Side-chain swaps in a nanobody designed against UreE

The site on the bacterial urease accessory protein UreE posed a mixed chemical problem: its loops and strands placed a tryptophan, prolines and aliphatic side chains among lysines and a glutamate. A binder had to cover nonpolar surface while accommodating the charges beside it.

Target sequence: MININERTWPTKKPAASLTLPFESRQKSRLRVMLDNGEEAGLFLPRGTLLRGGDCLLAEDGRVILVKAAAESTSTAYSSDPLLLMKACYHLGNRHIPVQIGENFVRYQHDHVLNDMIAAFGLKVKHELAPFEPESGAYHSHNHGGHHQSHSHDH

Starting nanobody (VHH) sequence: QVQLVESGGGLVQPGGSLRLSCAASGFTFYSSAMNWVRQPPGKGLEWVSGIRQDGDDKTYADSVEGRFTIIRDNDKKMVYLQMTSLKTEDTAVYYCAKDYWANYDLDTDEYKPSSEGQGTQVTVSS

In silico complex, binder last:
Amino acid sequence: MININERTWPTKKPAASLTLPFESRQKSRLRVMLDNGEEAGLFLPRGTLLRGGDCLLAEDGRVILVKAAAESTSTAYSSDPLLLMKACYHLGNRHIPVQIGENFVRYQHDHVLNDMIAAFGLKVKHELAPFEPESGAYHSHNHGGHHQSHSHDH
Amino acid sequence: QVQLVESGGGLVQPGGSLRLSCAASGFTFYSSAMNWVRQPPGKGLEWVSGIRQDGDDKTYADSVEGRFTIIRDNDKKMVYLQMTSLKTEDTAVYYCAKDYWANYDLDTDEYKPSSEGQGTQVTVSS
């Protein structure tokens, strides 16, 4: 099992690839399988977020291409920017990670969220797609408040 | 729809300088890695340089490192390639590319573009 300790900049073609879903691409320590079947250990600096197209340097000198795995997502489409903004607002208010596109908003598949978003007038499609949500650096005190902790009591 | 419009190419002597520009539209620019690729006469596409979404991480092919600088401007949705110390080997059509490595197929050694611009011709002749 090889160790992978850092991101790198590709100066040549990657020698292998690693396909991971969003939740795994957020982890700094993780046992993974390269796409060729080799086992590897990720030991990255804390807070590292891997995106599709990023490269990693393995301890054996190989460059490893990161790919974003297709995952179960819901994509809400609209040509009306106000509907997309409304969807982003309500999903963000529920702390849902959101990928924002020119004419779509994508989130992890959820029937309840789908019904809410469709009621705003967006067309919602359940699809397998790469998921790369917005990075959430947010300085609001509301996250840690008692008022927000009730969302998981359902 | 993704659109990438390259400009700034031209004819220069060896040792000269050029600045290429790429205007981008039709996608979430700030969330995409941007790249320059080139096609020398009679050859396939060759990756030249890349820049991550936040602009802090830049990468270069060995053949251009130290001579080329990639720059992005997220507010204007622009990517630039500042080229210096140009060589005849740099003669090619240069293309701007969205998420090059994310769309690269390791098994076939092929990049599958989300759109194709016309490119901009750079000719370095002695």
């Amino acid at each position: 099992m090889i160790n992978i300790n850092e991101r790198t900049w590709p100066t040549k073609k990657p020698a292998a690839s690693l396909t991971l879903p969003f939740e795994s691409r957020q982890k700094s320590r993780l046992r993974v399988m390269l796409d060729n079947g080799e086992e590897a250990g990720l030991f990255l600096p804390r807070g590292t977020l891997l995106r599709g197209g990023d490269c990693l340097l393995a301890e054996d000198g190989r460059v490893i291409l990161v790919k974003a795995a297709a995952e179960s997502t819901s994509t809400a489409y609209s040509s009306d920017p106000l509907l997309l903004m409304k969807a982003c607002y309500h999903l963000g208010n529920r702390h849902i990670p959101v990928q924002i596109g020119e004419n779509f908003v994508r989130y992890q598949h959820d029937h309840v969220l789908n019904d809410m978003i469709a009621a705003f007038g967006l067309k919602v499609k359940h699809e397998l797609a790469p998921f790369e949500p917005e990075s959430g650096a947010y300085h609001s005190h509301n996250h840690g408040g008692h008022h927000q902790s009730h969302s998981h009591d359902h | 729809q993704v659109q990438l419009v390259e400009s700034g190419g031209g004819l220069v002597q060896p040792g000269g300088s050029l600045r290429l520009s790429c205007a981008a539209s039709g996608f979430t620019f700030y969330s995409s890695a941007m790249n320059w690729v080139r096609q020398p006469p009679g050859k396939g596409l060759e990756w030249v340089s890349g820049i991550r979404q936040d602009g802090d991480d830049k990468t270069y092919a060995d053949s251009v490192e130290g001579r080329f600088t990639i720059i992005r401007d997220n507010d204007k949705k622009m990517v630039y390639l500042q080229m210096t110390s140009l060589k005849t080997e740099d003669t090619a059509v240069y293309y701007c590319a969205k998420d090059y490595w994310a769309n690269y197929d390791l098994d076939t050694d092929e990049y599958k573009p989300s759109s194709e611009g016309q490119g901009t011709q750079v000719t370095v002749s002695s």

Residues were numbered sequentially along each chain, without an antibody numbering scheme. All structures and binding effects came from computation rather than experiment. Each candidate was built from and compared with the running best, initially the starting nanobody.

1. Y30A/W101S/L106W was predicted to impair binding severely. Binder Tyr30 had hydrogen-bonded to target Glu134, Trp101 had covered target Pro10, Pro14 and Gly53, and Leu106 had rested on target Pro14, Ala16 and Ser17. The candidate could not be placed reliably. Removing two aromatic rings and enlarging the leucine could each have contributed.

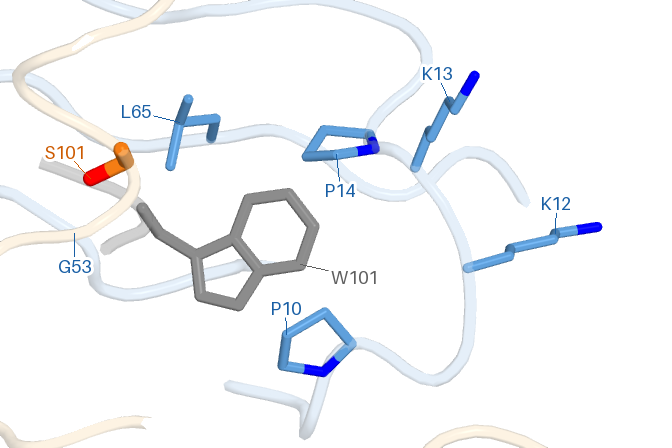
W101S beside target Pro10, Pro14 and Gly53, overlaid on the earlier pose, with the old side chain gray, the new one orange and target residues blue. In every panel, a dashed line is a polar contact in that particular model; the text follows the consensus of the predictions, so the two can differ.

2. With S31R/W101F/L106D, the modelled interface deteriorated. In a shifted pose, binder Arg31 gained a salt bridge to target Glu134 and a hydrogen bond to the Glu132 backbone, but approached the like-charged target Arg51. Phe101 still covered both target prolines, whereas Asp106 lost the leucine's contacts. Repulsion and lost nonpolar packing may have outweighed the gains.

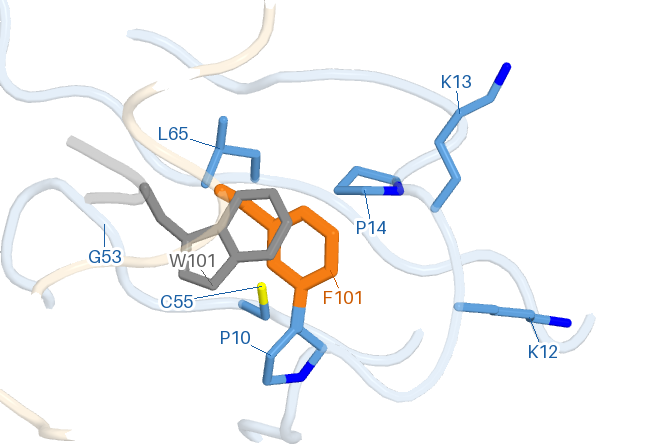
W101F among target Pro10, Pro14, Cys55 and Leu65.

3. F27R/Y30S/R52L was predicted to impair binding greatly. Binder Phe27 had only grazed target Glu102, while Tyr30 had bonded to target Glu134 and Arg52 had paired with target Asp54. No dependable pose emerged. Phenylalanine at position 27 often supports a nanobody's first binding loop, so loop shape may also have suffered.

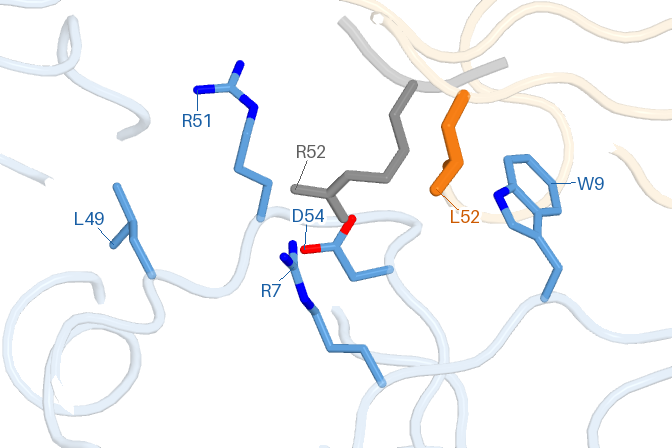
R52L near target Arg7, Trp9, Arg51 and Asp54.

4. A33I/T59H improved the modelled interface, and this candidate became the running best. Binder Ile33 reached target Trp9, whereas alanine had made no consistent contact, and His59 kept the threonine's packing against that ring. Binder Trp47 also met the ring, and Asp57 gained a hydrogen bond to it. Fuller enclosure of the large indole probably explained the gain.

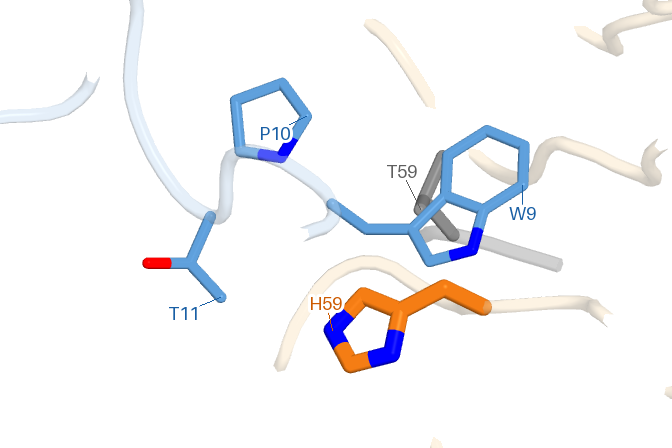
T59H beside target Trp9, Pro10 and Thr11.

5. T28F/R52T/P113A was predicted to improve binding, and all three swaps were carried forward. Binder Phe28 lay against target Ile100 and Gly101, which threonine had only brushed in the running best. Thr52 kept contact with target Trp9, giving up the salt bridge to target Asp54 but removing a positive charge near target Arg7. Position 113 made no lasting contact. Added packing and reduced repulsion were both plausible causes.

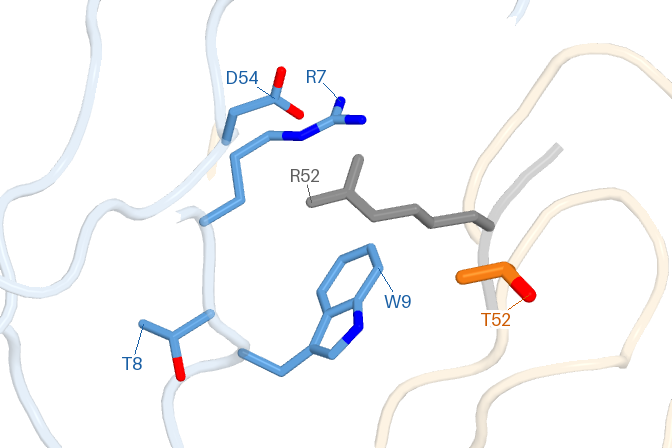
R52T with target Arg7, Trp9 and Asp54.

6. After G26Y/D57I/D109E, the modelled interface deteriorated sharply. Binder Asp57 had rested against target Trp9, while Gly26 and Asp109 had lightly touched target Glu102 and Lys13, respectively. Without a trustworthy new pose, the contacts could not identify the damaging swap.

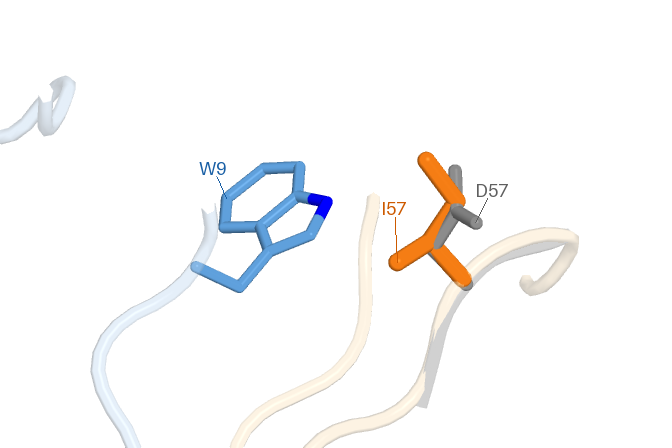
D57I beside target Trp9, overlaid on the earlier pose.

7. D54N/D57N/Y104R was predicted to impair binding strongly. Binder Asp54 had lacked a regular partner, Asp57 had contacted target Trp9, and Tyr104 had skimmed target Lys13 and Leu65. The candidate's placement was uncertain, but its more positive charge may have suited this lysine-bearing surface poorly.

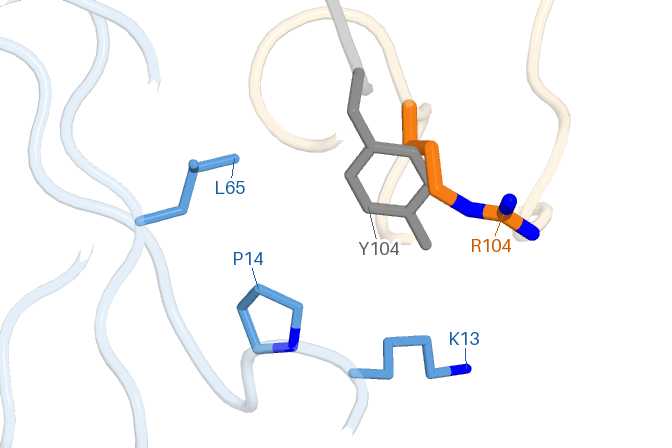
Y104R near target Lys13, Pro14 and Leu65.

8. With G26D/Y104L, the modelled interface deteriorated greatly. Binder Asp26 brought a negative charge near target Glu102, and Leu104 stayed peripheral, like the tyrosine. Binder Trp101 gained target Lys12 and Lys13 but lost Gly53. Repulsion, or the loss of glycine's backbone freedom, may have contributed.

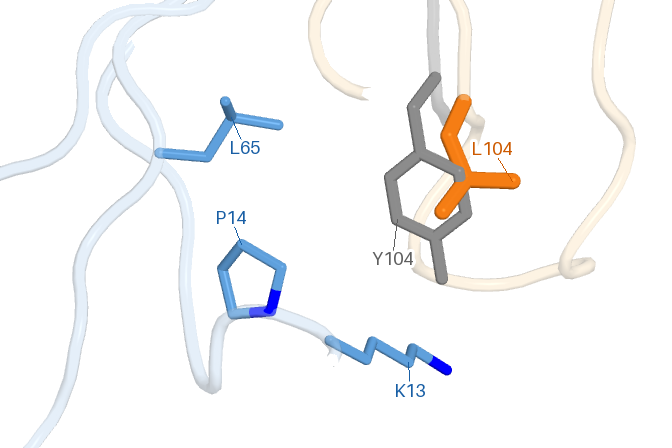
Y104L near target Lys13, Pro14 and Leu65.

9. I33A/D56N/H59T was predicted to impair binding severely. Binder Ala33 scarcely reached target Trp9, against which isoleucine had packed. Thr59 retained the histidine's hydrogen bond and packing there and added target Pro10, while position 56 remained unengaged. Shortening residue 33 was the likeliest cause, although it was not tested alone.

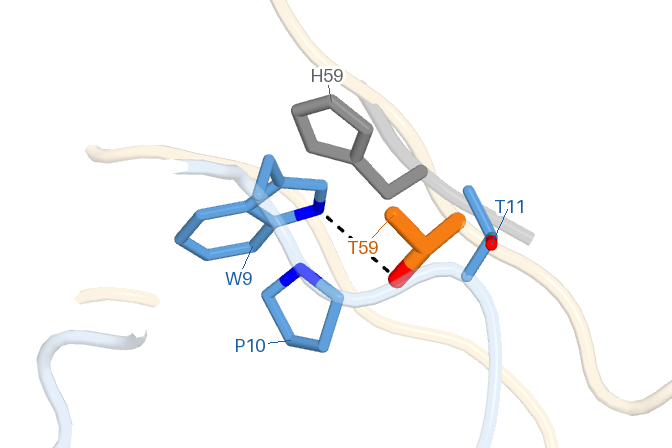
H59T beside target Trp9, Pro10 and Thr11.

10. D105L/L106F/D109K made the modelled interface deteriorate sharply, leaving no reliable pose. Binder Asp105 and Asp109 had lain at the edge of target Lys67 and Lys13, respectively, and Leu106 had contacted target Lys13 and Ala16. Removing one acid and reversing the other's charge probably weakened attraction, and phenylalanine may have fitted poorly.

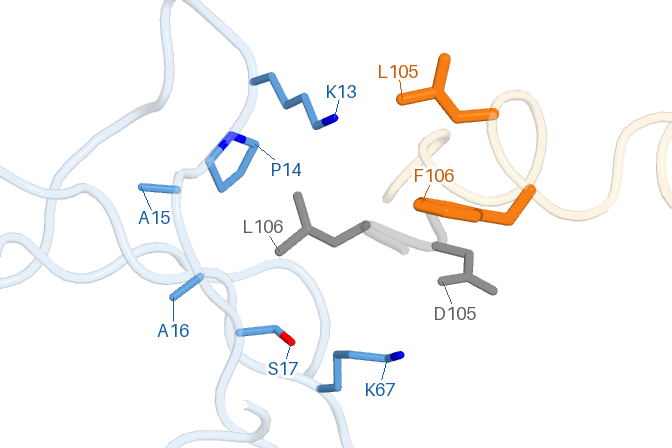
D105L/L106F near target Lys13, Ala16 and Lys67, overlaid on the earlier pose.

11. A102R/D105R was predicted to impair binding greatly. Binder Ala102 had grazed target Gly52 and Gly53, and Asp105 had just reached target Lys67. No convincing complex was obtained, so crowding at the glycines and repulsion from the lysine remained inferences.

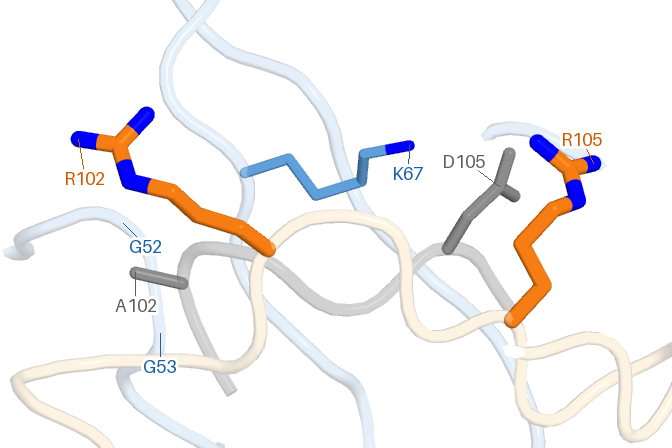
A102R/D105R near target Gly52, Gly53 and Lys67, overlaid on the earlier pose.

12. With F28T/T52R/W101F, the modelled interface deteriorated and the pose shifted. Binder Thr28 exchanged the ring's packing for a hydrogen bond to the backbone of target Ile100. Arg52 paired with target Asp54 again, close to target Arg7. Phe101 contacted target Trp9, Pro10 and Cys55 but lost Pro14 and Gly53. The recovered polar contacts apparently did not offset the altered packing and renewed repulsion.

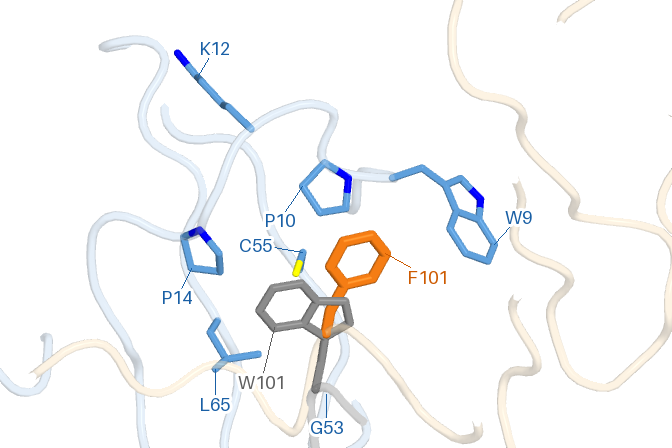
W101F among target Trp9, Pro10, Pro14 and Cys55.

13. T52R/H59T was predicted to impair binding. Both binder positions still lay against target Trp9, but the histidine's hydrogen bond disappeared, and binder Phe28 lost target Gly101. Arg52 again combined a salt bridge to target Asp54 with proximity to target Arg7, suggesting that the bridge offered little net benefit.

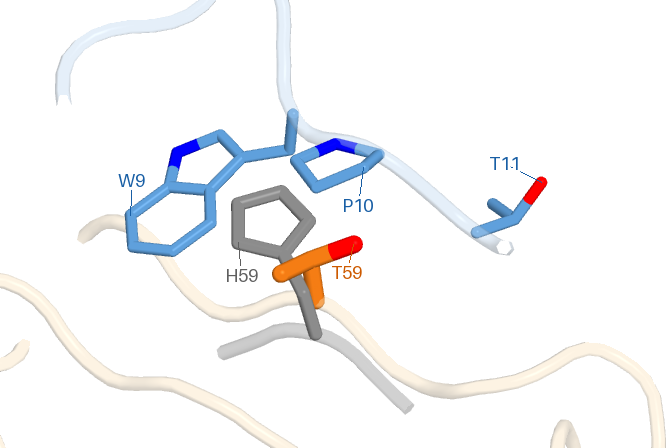
H59T with target Trp9, Pro10 and Thr11.

14. After T52D/D54K/Y104P, the modelled interface deteriorated severely, and the binder's position became uncertain. Of the replaced residues, only Thr52 had made substantial contact, with target Trp9. Burying an acid against that ring, or constraining the binder's long third loop with proline, may have been costly.

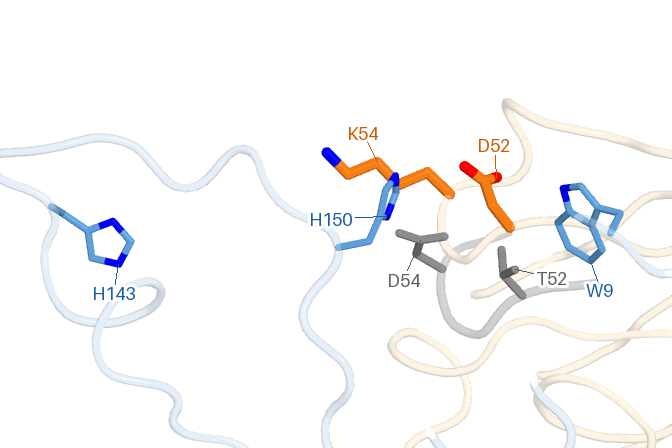
T52D/D54K with target Trp9, His143 and His150.

15. W101I/A102Y/L106S was predicted to impair binding. In a different pose, binder Ile101 kept only target Pro10 of the tryptophan's partners, and Ser106 lost target Lys13 and Ala16. Tyr102 reached target Pro14, Cys55 and Leu65, but this new ring apparently could not compensate for the two smaller side chains.

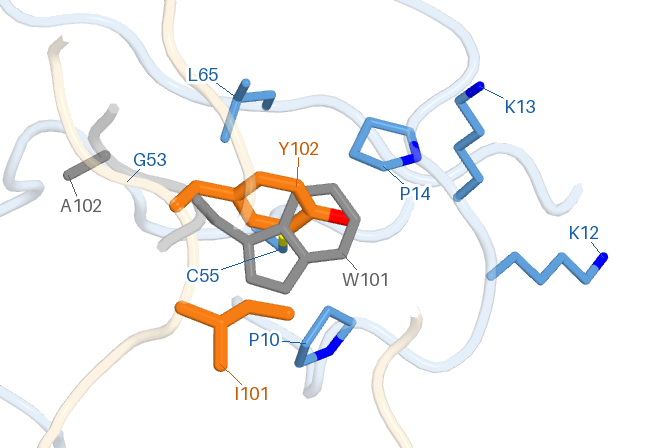
W101I/A102Y among target Pro10, Pro14, Cys55 and Leu65.

16. T52P/D56N/D107E improved the modelled interface, and all three swaps entered the running best. Binder Pro52 lay against target Trp9, as threonine had, while positions 56 and 107 still lacked consistent partners. Elsewhere, binder Trp47 and His59 gained target Pro10, and Asp105 formed a salt bridge with target Lys67. Proline stacks well on aromatic rings and may have steadied the loop, but no swap was isolated.

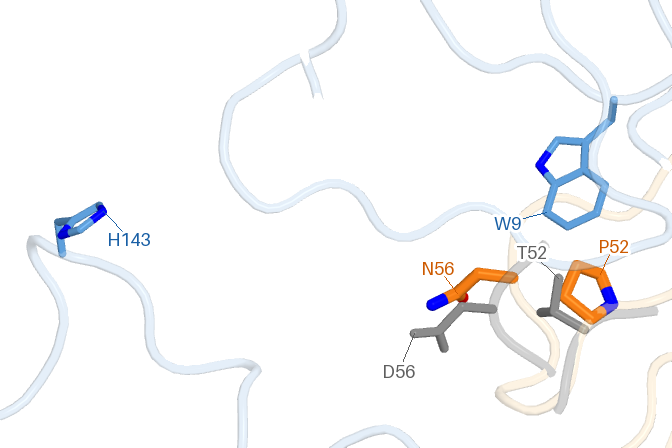
T52P/D56N with target Trp9 and His143.

17. I33R/Y104F/L106Y was predicted to impair binding strongly. The binder adopted another pose, with Arg33 still against target Trp9 and Phe104 on target Gly52 and Gly53. Tyr106 left target Ala16 for a patch including Gly52, Ala68 and Glu132, where it packed and formed hydrogen bonds. These added contacts did not explain the decline, although charge at position 33 may have been unfavorable.

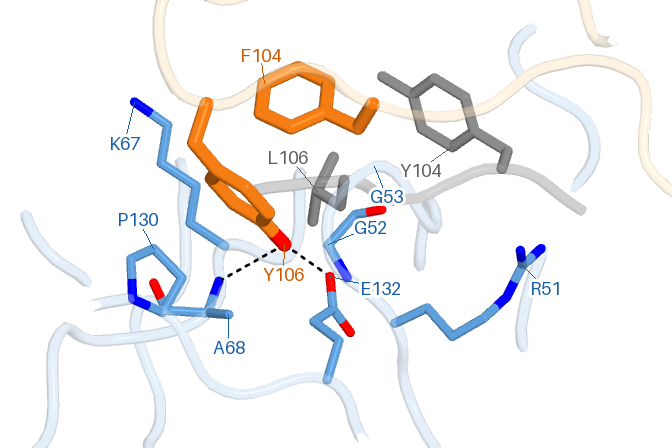
Y104F/L106Y near target Gly52, Gly53, Lys67 and Glu132, with the old binder overlaid on the new pose.

Candidate 16 was the overall best, carrying T28F/A33I/R52P/D56N/T59H/D107E/P113A. Its interface was modelled with confidence, and it was predicted to improve binding greatly over the start.

Final sequence: QVQLVESGGGLVQPGGSLRLSCAASGFFFYSSIMNWVRQPPGKGLEWVSGIPQDGNDKHYADSVEGRFTIIRDNDKKMVYLQMTSLKTEDTAVYYCAKDYWANYDLETDEYKASSEGQGTQVTVSS

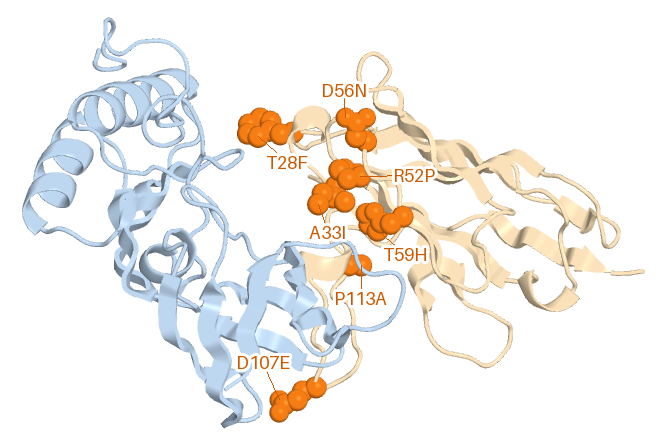
The final complex, with the target pale blue, the binder pale orange and side chains that differ from the start as orange spheres.

Overall, the predictions favored enclosing target Trp9 with a branched nonpolar side chain at binder position 33, a compact neutral one at 52, and Asp57 and His59 alongside. They also favored aromatic cover nearby: binder Phe28 on target Ile100, Trp47 on target Pro10 and Thr11, and Trp101 across target Pro10, Lys13, Pro14 and Gly53. Binder Leu106 supplied aliphatic contact with target Ala16, while the acids Asp105 and Asp109 paired with target Lys67 and Lys13.

The predictions disfavored candidates that shrank binder residues 33 or 101, replaced Tyr104 or Leu106, or set like charges near target Arg7, Lys13, Lys67 or Glu102. Because every candidate combined swaps, these preferences for individual positions remained inferences.